Q: How can a small helical binder grip a site that sets charged side chains beside exposed hydrophobic ones? The target is an SRPBCC family protein from Actinomycetes.

Target: MEQPVSESIRIAVPPEAVYRAVANVGDMGRWSPECTGAQVKDVGAAGLQAGDRFTGRNAVARRPPWSTRCTVTAAEPGRRFTFEVRGVGLPVAEWSYAFAPTADGRSTEVTETWVDQRGPLMWVLSTLVSGVRDRSAHNRRTMRVTLARLKESLESEYEAA

Starting minibinder: NDADEERAEIREEILDVLEILLDRGHTEVAKILVRHVAENANEETQSLIAELKRRLRRRGVDV

The predicted pose of the binder on its target:
Amino acid sequence: MEQPVSESIRIAVPPEAVYRAVANVGDMGRWSPECTGAQVKDVGAAGLQAGDRFTGRNAVARRPPWSTRCTVTAAEPGRRFTFEVRGVGLPVAEWSYAFAPTADGRSTEVTETWVDQRGPLMWVLSTLVSGVRDRSAHNRRTMRVTLARLKESLESEYEAA
Amino acid sequence: NDADEERAEIREEILDVLEILLDRGHTEVAKILVRHVAENANEETQSLIAELKRRLRRRGVDV
Repeated sequence: MEQPVSESIRIAVPPEAVYRAVANVGDMGRWSPECTGAQVKDVGAAGLQAGDRFTGRNAVARRPPWSTRCTVTAAEPGRRFTFEVRGVGLPVAEWSYAFAPTADGRSTEVTETWVDQRGPLMWVLSTLVSGVRDRSAHNRRTMRVTLARLKESLESEYEAA
Repeated sequence: NDADEERAEIREEILDVLEILLDRGHTEVAKILVRHVAENANEETQSLIAELKRRLRRRGVDV
């Protein structure tokens, strides 16, 4: 079990709008280097809620893609979005996004956190499937990319409106 | 129901992971995965265990 990883970025967009982009998990493939997309079943007008499930689709270069089962554990618009990941019925990780307005009220400090939940068997399985040996170091890099892409996309779209 | 759908999806995930392990030559890990499923088995998982063993045998792996 590896140490948790947190990465933060400031996005010049209000917290509720940043939350909506993150909680729309079907779009995660636009930003994440590893998540290629998600499949979400019937979602109400309020979006994903705590207890809702979705399937994550994942790939690392030159390896077969794989799926993971995700359960939302917190869905607090403009404040927090958290989900737990399981694979082959075993715990994998907790992913969380915290949103805080900056002092000027026009920007959001977004913190993405990954917490390792793998036992010994899942650690071996995930390592062999993904080819990633140091998951903390790998995730720190991909989380930074995800946040930077999210920032670029949202600031561009928000300014154009 | 939702529990049945989830169980079917987990079954598919286990089968997919087994094939990846076998395709990449991780036969000892594949056997450990099958053993883990068998040790946590109930009546509902017996067909999965049989299928996992069938796939190992098809690849020439001891079961």

A: It must accommodate the target's basic Lys41, Arg53 and Arg69, a loop bearing Val88, and a nonpolar helical stretch from Leu121 to Val129. All structures here are predicted, and the binding outcomes are computed from them rather than measured.

Q: The best design so far serves as the template for each step. What does R24G do, given that binder Arg24 lies near the like-charged target Arg63?

A: Predicted binding is unchanged, so the template stays. Gly24 makes no lasting contact, while binder Leu21 gains target Leu125. Any repulsion between the arginines seems to cost little.

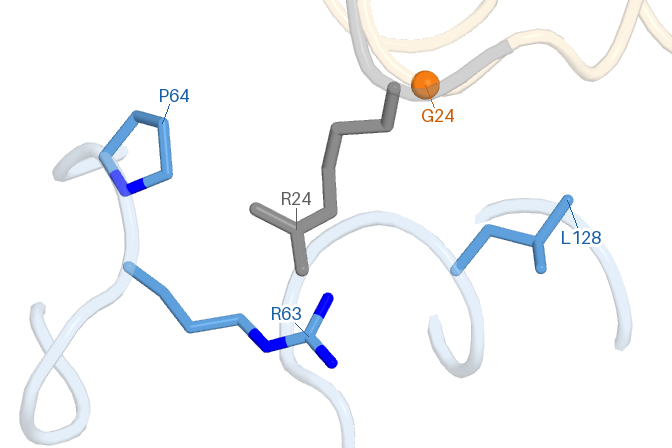
R24G beside target Arg63, Pro64 and Leu128, with the old side chain gray, the new one orange and target residues blue. The close-ups each come from a single predicted structure, whose polar contacts are dashed; the text follows the consensus of the predictions, so the two can differ.

Q: Binder Ile20, in the first helix, rests against target Pro64 and Val129. What about I20V?

A: Predicted affinity decreases. Valine keeps Val129 but loses Pro64, probably because it is one carbon too small to span both.

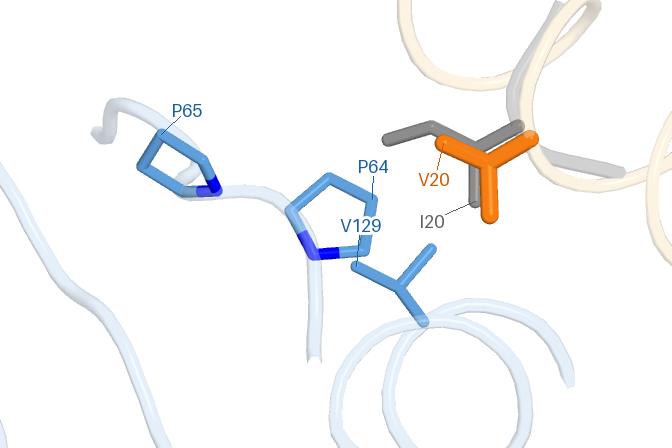
I20V with target Pro64, Pro65 and Val129.

Q: And D2E with H26M? Binder Asp2 grazes target Arg53, and His26, in a binder loop, lies against target Leu128.

A: The pair is computed to be strongly unfavorable. The binder can no longer be placed reliably, and the two effects cannot be separated.

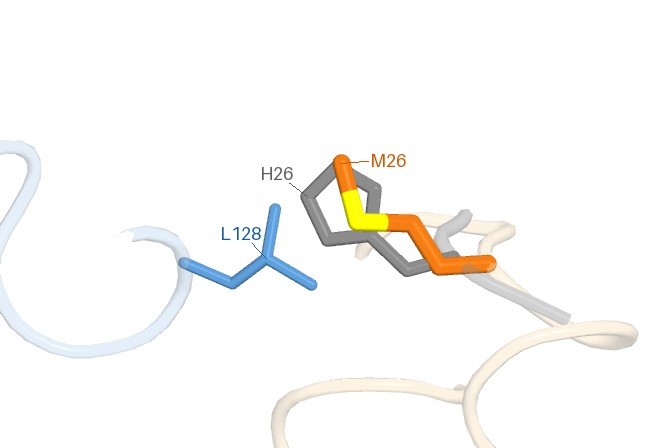
H26M with target Leu128.

Q: Binder Leu33, in the second helix, just brushes target Leu125. What follows from L33P?

A: Predicted binding is greatly reduced, with no dependable docking arrangement. Proline lacks a backbone amide hydrogen and probably disrupts the helix.

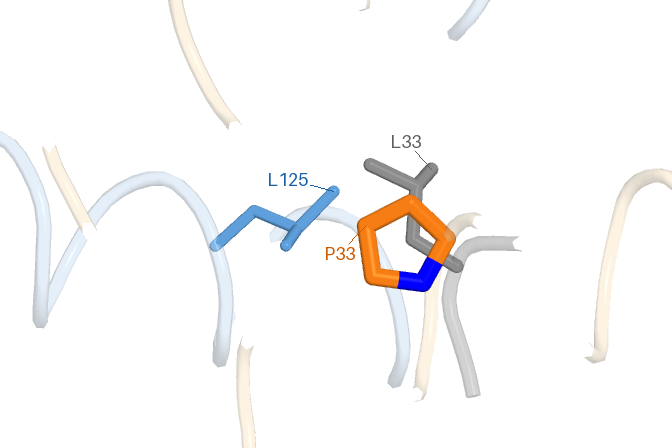
L33P with target Leu125.

Q: What of D2W with H36A, where binder Asp2 skims target Arg53 and binder His36 sits against target Leu121?

A: This step is expected to reduce affinity. Trp2 settles against Arg53, but Ala36 hardly reaches Leu121. Lost packing on the second helix may outweigh the gain, though neither substitution is isolated.

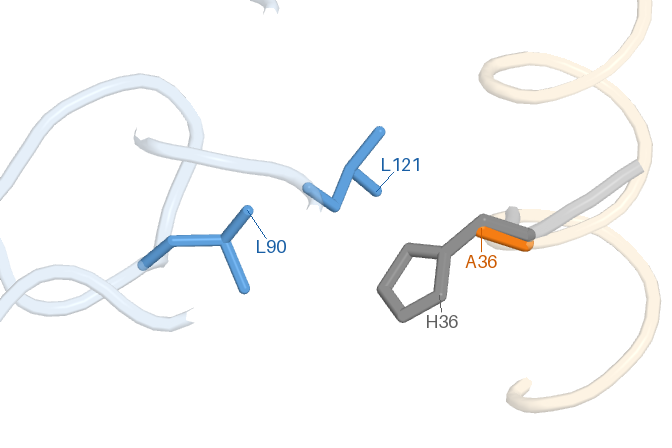
H36A with target Leu90 and Leu121.

Q: Binder Ile10 covers target Val88 and Gly89. How does I10K fare?

A: Predicted affinity decreases sharply. Lys10 leaves that loop and only grazes target Arg69, while neighboring binder glutamates rearrange their contacts. The likely cost is trading hydrophobic cover for a positive charge beside an arginine.

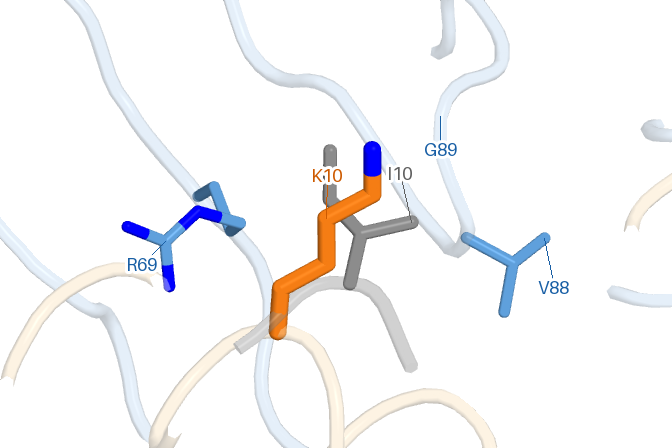
I10K with target Arg69, Val88 and Gly89.

Q: What about L33F with E44K? Binder Leu33 scarcely meets target Leu125, and Glu44, in the binder's third helix, has no regular partner.

A: Predicted binding is improved, and both substitutions enter the template. Phe33 bridges target Val88 and Leu125, while Lys44 stays unengaged. Binder Leu21 and His36 gain target Leu125 and Leu90 respectively, and binder Asp2 forms a salt bridge with target Lys41. The ring plausibly fills a gap, although a contribution from Lys44 cannot be excluded.

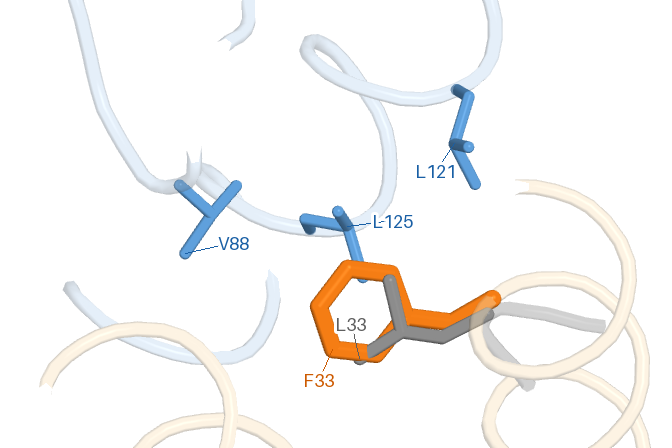
L33F with target Val88, Leu121 and Leu125.

Q: Binder His26 leans on target Leu128. What does H26L do alone?

A: It is computed to be highly unfavorable, leaving the binder's position uncertain. Methionine here also accompanies a large loss, so histidine's shape or polarity may support the loop.

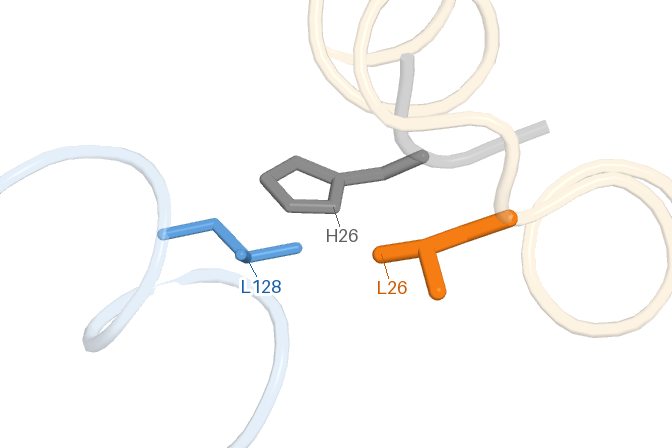
H26L with target Leu128.

Q: And I14L with F33L? Binder Ile14 and Phe33 both touch target Val88, and Phe33 also meets target Leu125.

A: Predicted affinity decreases steeply. Leu14 retains Val88, but Leu33 holds only Leu125. Binder Ile10 also loses Val88, and binder Asp2 its salt bridge. Removing the ring probably matters, as may the altered branching at position 14.

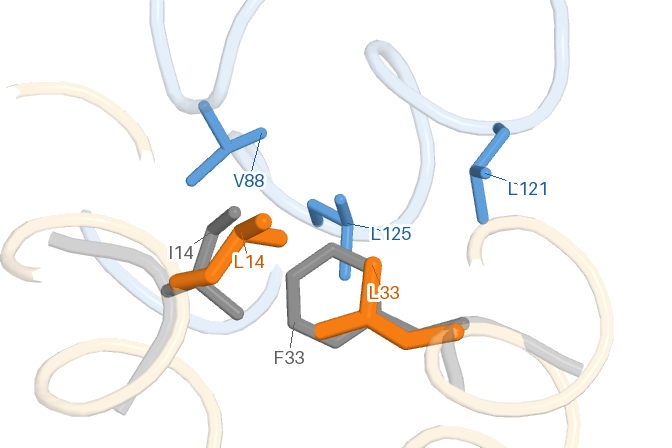
F33L and I14L with target Val88, Leu121 and Leu125.

Q: In this template, binder Arg24 lies against target Arg63. What happens with R24Q?

A: Predicted binding is essentially unchanged, so arginine stays. Gln24 hydrogen-bonds to the backbone of target Leu128, apparently an even trade.

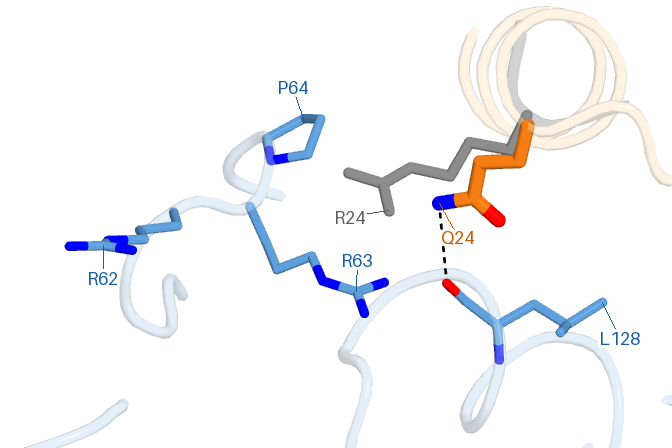
R24Q with target Arg62, Arg63, Pro64 and Leu128.

Q: Binder Ser47, in the third helix, has no consistent target contact. What about S47D?

A: It is computed to be neutral and is not kept. Asp47 is also unengaged. Elsewhere, binder Glu13 loses its salt bridge to target Arg69, perhaps offset as binder Glu6 meets that arginine and binder Arg24 bonds to the target's Leu128 backbone.

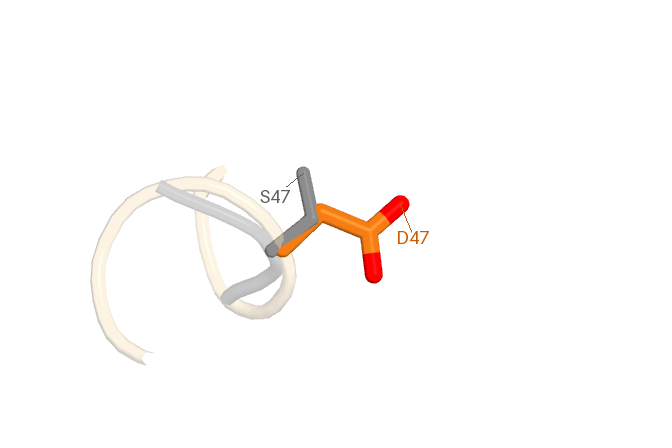
S47D, with no target residue near enough to draw.

Q: How do I14F and L21T fare together? Binder Ile14 touches target Val88, and binder Leu21 spans target Leu125 and Leu128.

A: Predicted binding is reduced. Phe14 keeps Val88, but Thr21 reaches only Leu128, and among other shifts binder Ile10 loses Val88. Either a smaller, polar residue at 21 or crowding at 14 could be responsible.

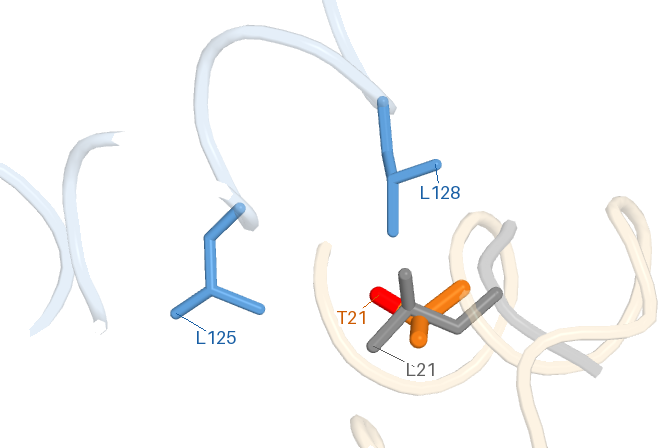
L21T with target Leu125 and Leu128.

Q: And V61I, in the binder's tail, where valine makes no lasting target contact?

A: Predicted affinity holds level, and the template stands. Isoleucine finds no partner either.

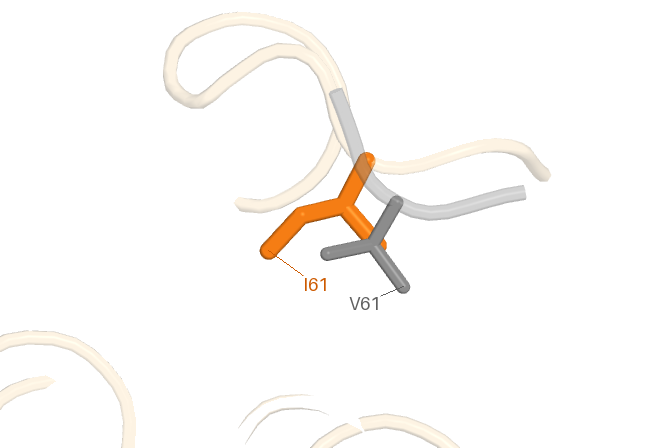
V61I, with no target residue close enough to show.

Q: What about R24N with F33Q? Binder Arg24 adjoins target Arg63, while binder Phe33 covers target Val88 and Leu125.

A: The combination is expected to reduce affinity. Asn24 disengages, and Gln33 only skims those hydrophobic residues. Since other substitutions at 24 are neutral, losing the ring is the likelier cause.

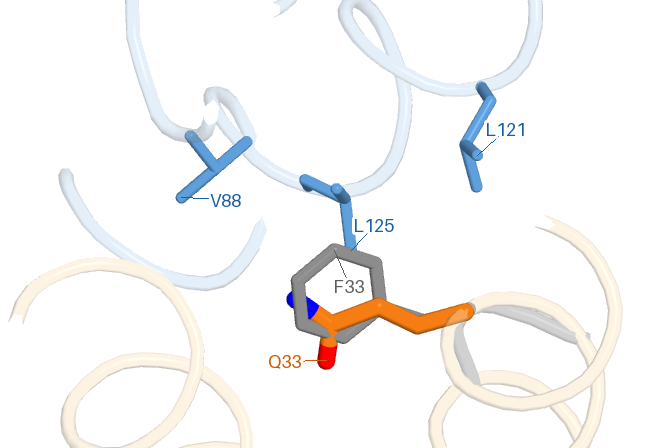
F33Q with target Val88, Leu121 and Leu125.

Q: Binder Glu13 lies across target Arg69 and Val88, salt-bridging the former and hydrogen-bonding to the latter's backbone. What does E13W do?

A: Predicted binding is severely reduced, and no trustworthy bound arrangement emerges. Tryptophan cannot reproduce the carboxylate's interactions and may be too bulky here.

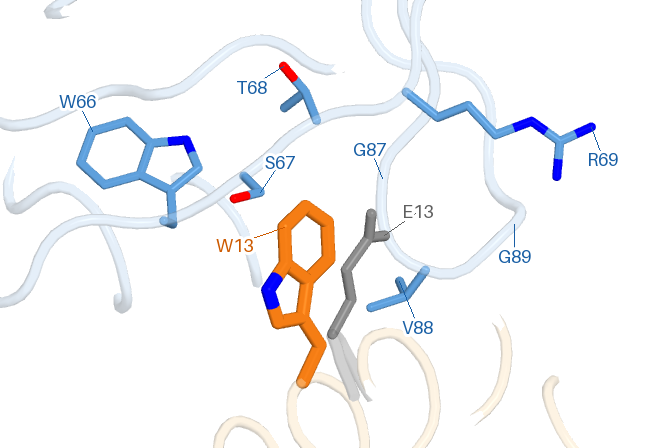
E13W with target Trp66 through Arg69 and Gly87 through Gly89.

Q: Binder Asp16, in the first helix, has no regular target partner. What comes of D16H?

A: Predicted affinity increases, and His16 joins the template. It hydrogen-bonds to the backbone of target Pro65. Histidine can donate a hydrogen bond to a carbonyl, as charged aspartate cannot, which probably explains the gain.

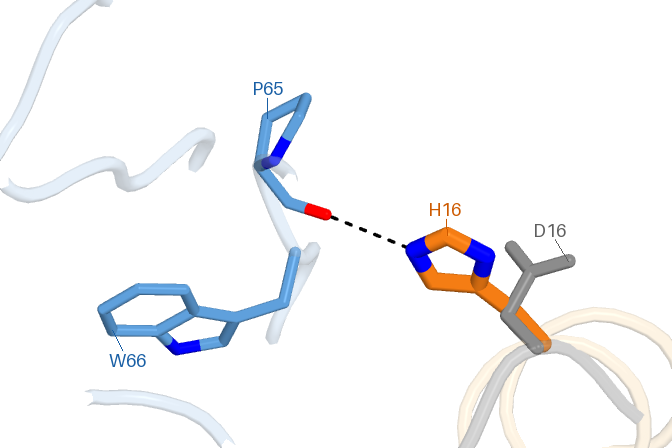
D16H with target Pro65 and Trp66.

Q: Binder Asp23, farther along that helix, also lacks a partner. What about D23N?

A: Predicted binding is unchanged, so aspartate remains. Asn23 forms no persistent contact, suggesting that this charge matters little.

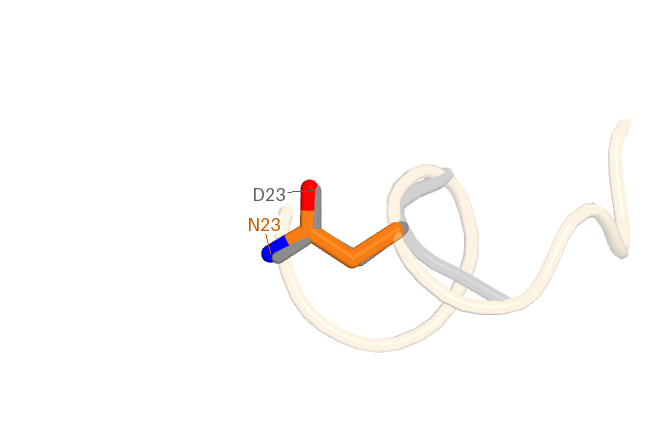
D23N, with no target residue within drawing range.

Q: And N42D, at a binder loop position that does not engage the target?

A: It is computed to be neutral and is not carried forward. The added carboxylate likewise finds nothing to hold.

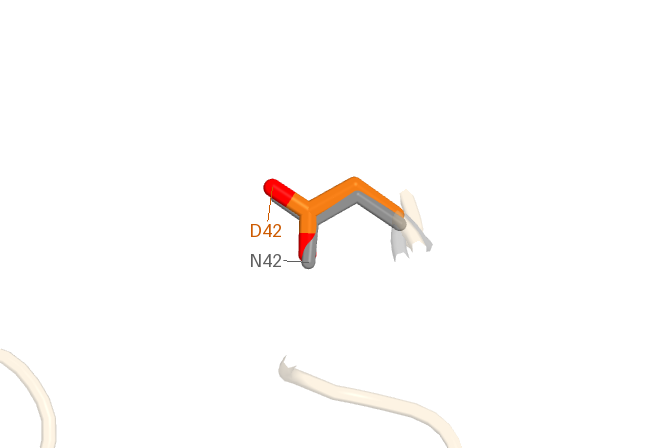
N42D, with no target residue near enough to appear.

Q: What do R24Q and R58E do together? Binder Arg24 meets target Arg63, whereas binder Arg58, in the third helix, has no stable contact.

A: Predicted affinity stays about the same, and neither is kept. Gln24 brushes target Arg63 and Leu128, Glu58 remains free, and binder Glu6 settles against target Arg53. Both binder arginines appear dispensable.

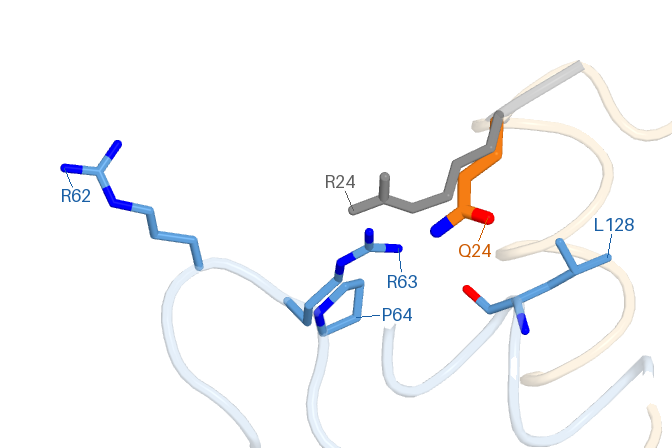
R24Q with target Arg62, Arg63, Pro64 and Leu128.

Q: Which design is best overall?

A: The template carrying L33F, E44K and D16H. Its predicted binding is greatly improved over the start, and its interface is modelled with confidence.

Final sequence: NDADEERAEIREEILHVLEILLDRGHTEVAKIFVRHVAENANEKTQSLIAELKRRLRRRGVDV

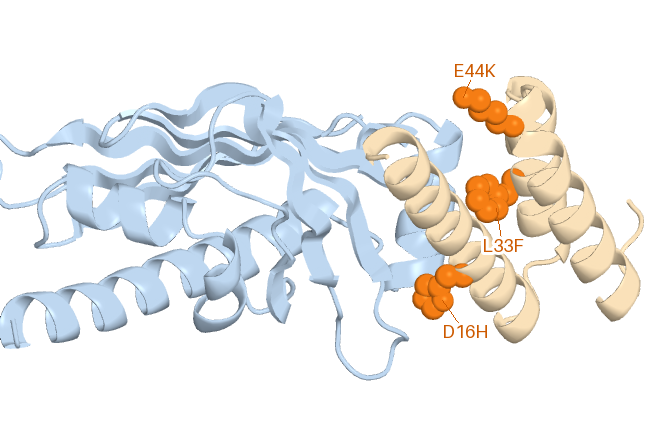
The final complex, with the target pale blue, the binder pale orange and the side chains from D16H, L33F and E44K as orange spheres.

Q: What does this target want from a binder?

A: The predictions favor a hydrophobic center over target Val88, Leu125, Leu128 and Val129, supplied by binder Ile14, Val17, Ile20, Leu21, Val29 and an aromatic ring at 33. Nearby, they favor a nonpolar residue at binder position 10 and histidine at 26, and possibly at 36.

Around that center, the favored design sets binder Glu5, Glu6 and Glu9 opposite target Lys41, Arg53 and Arg69. Binder Glu13 and a hydrogen-bond donor at 16 engage the target backbone at Val88 and Pro65 respectively.

Binder positions 23, 24, 42, 47, 58 and 61 appear tolerant. The predictions argue against proline at 33, lysine at 10, tryptophan at 13, leucine at 26, and smaller side chains where one residue bridges neighboring hydrophobic groups on the target.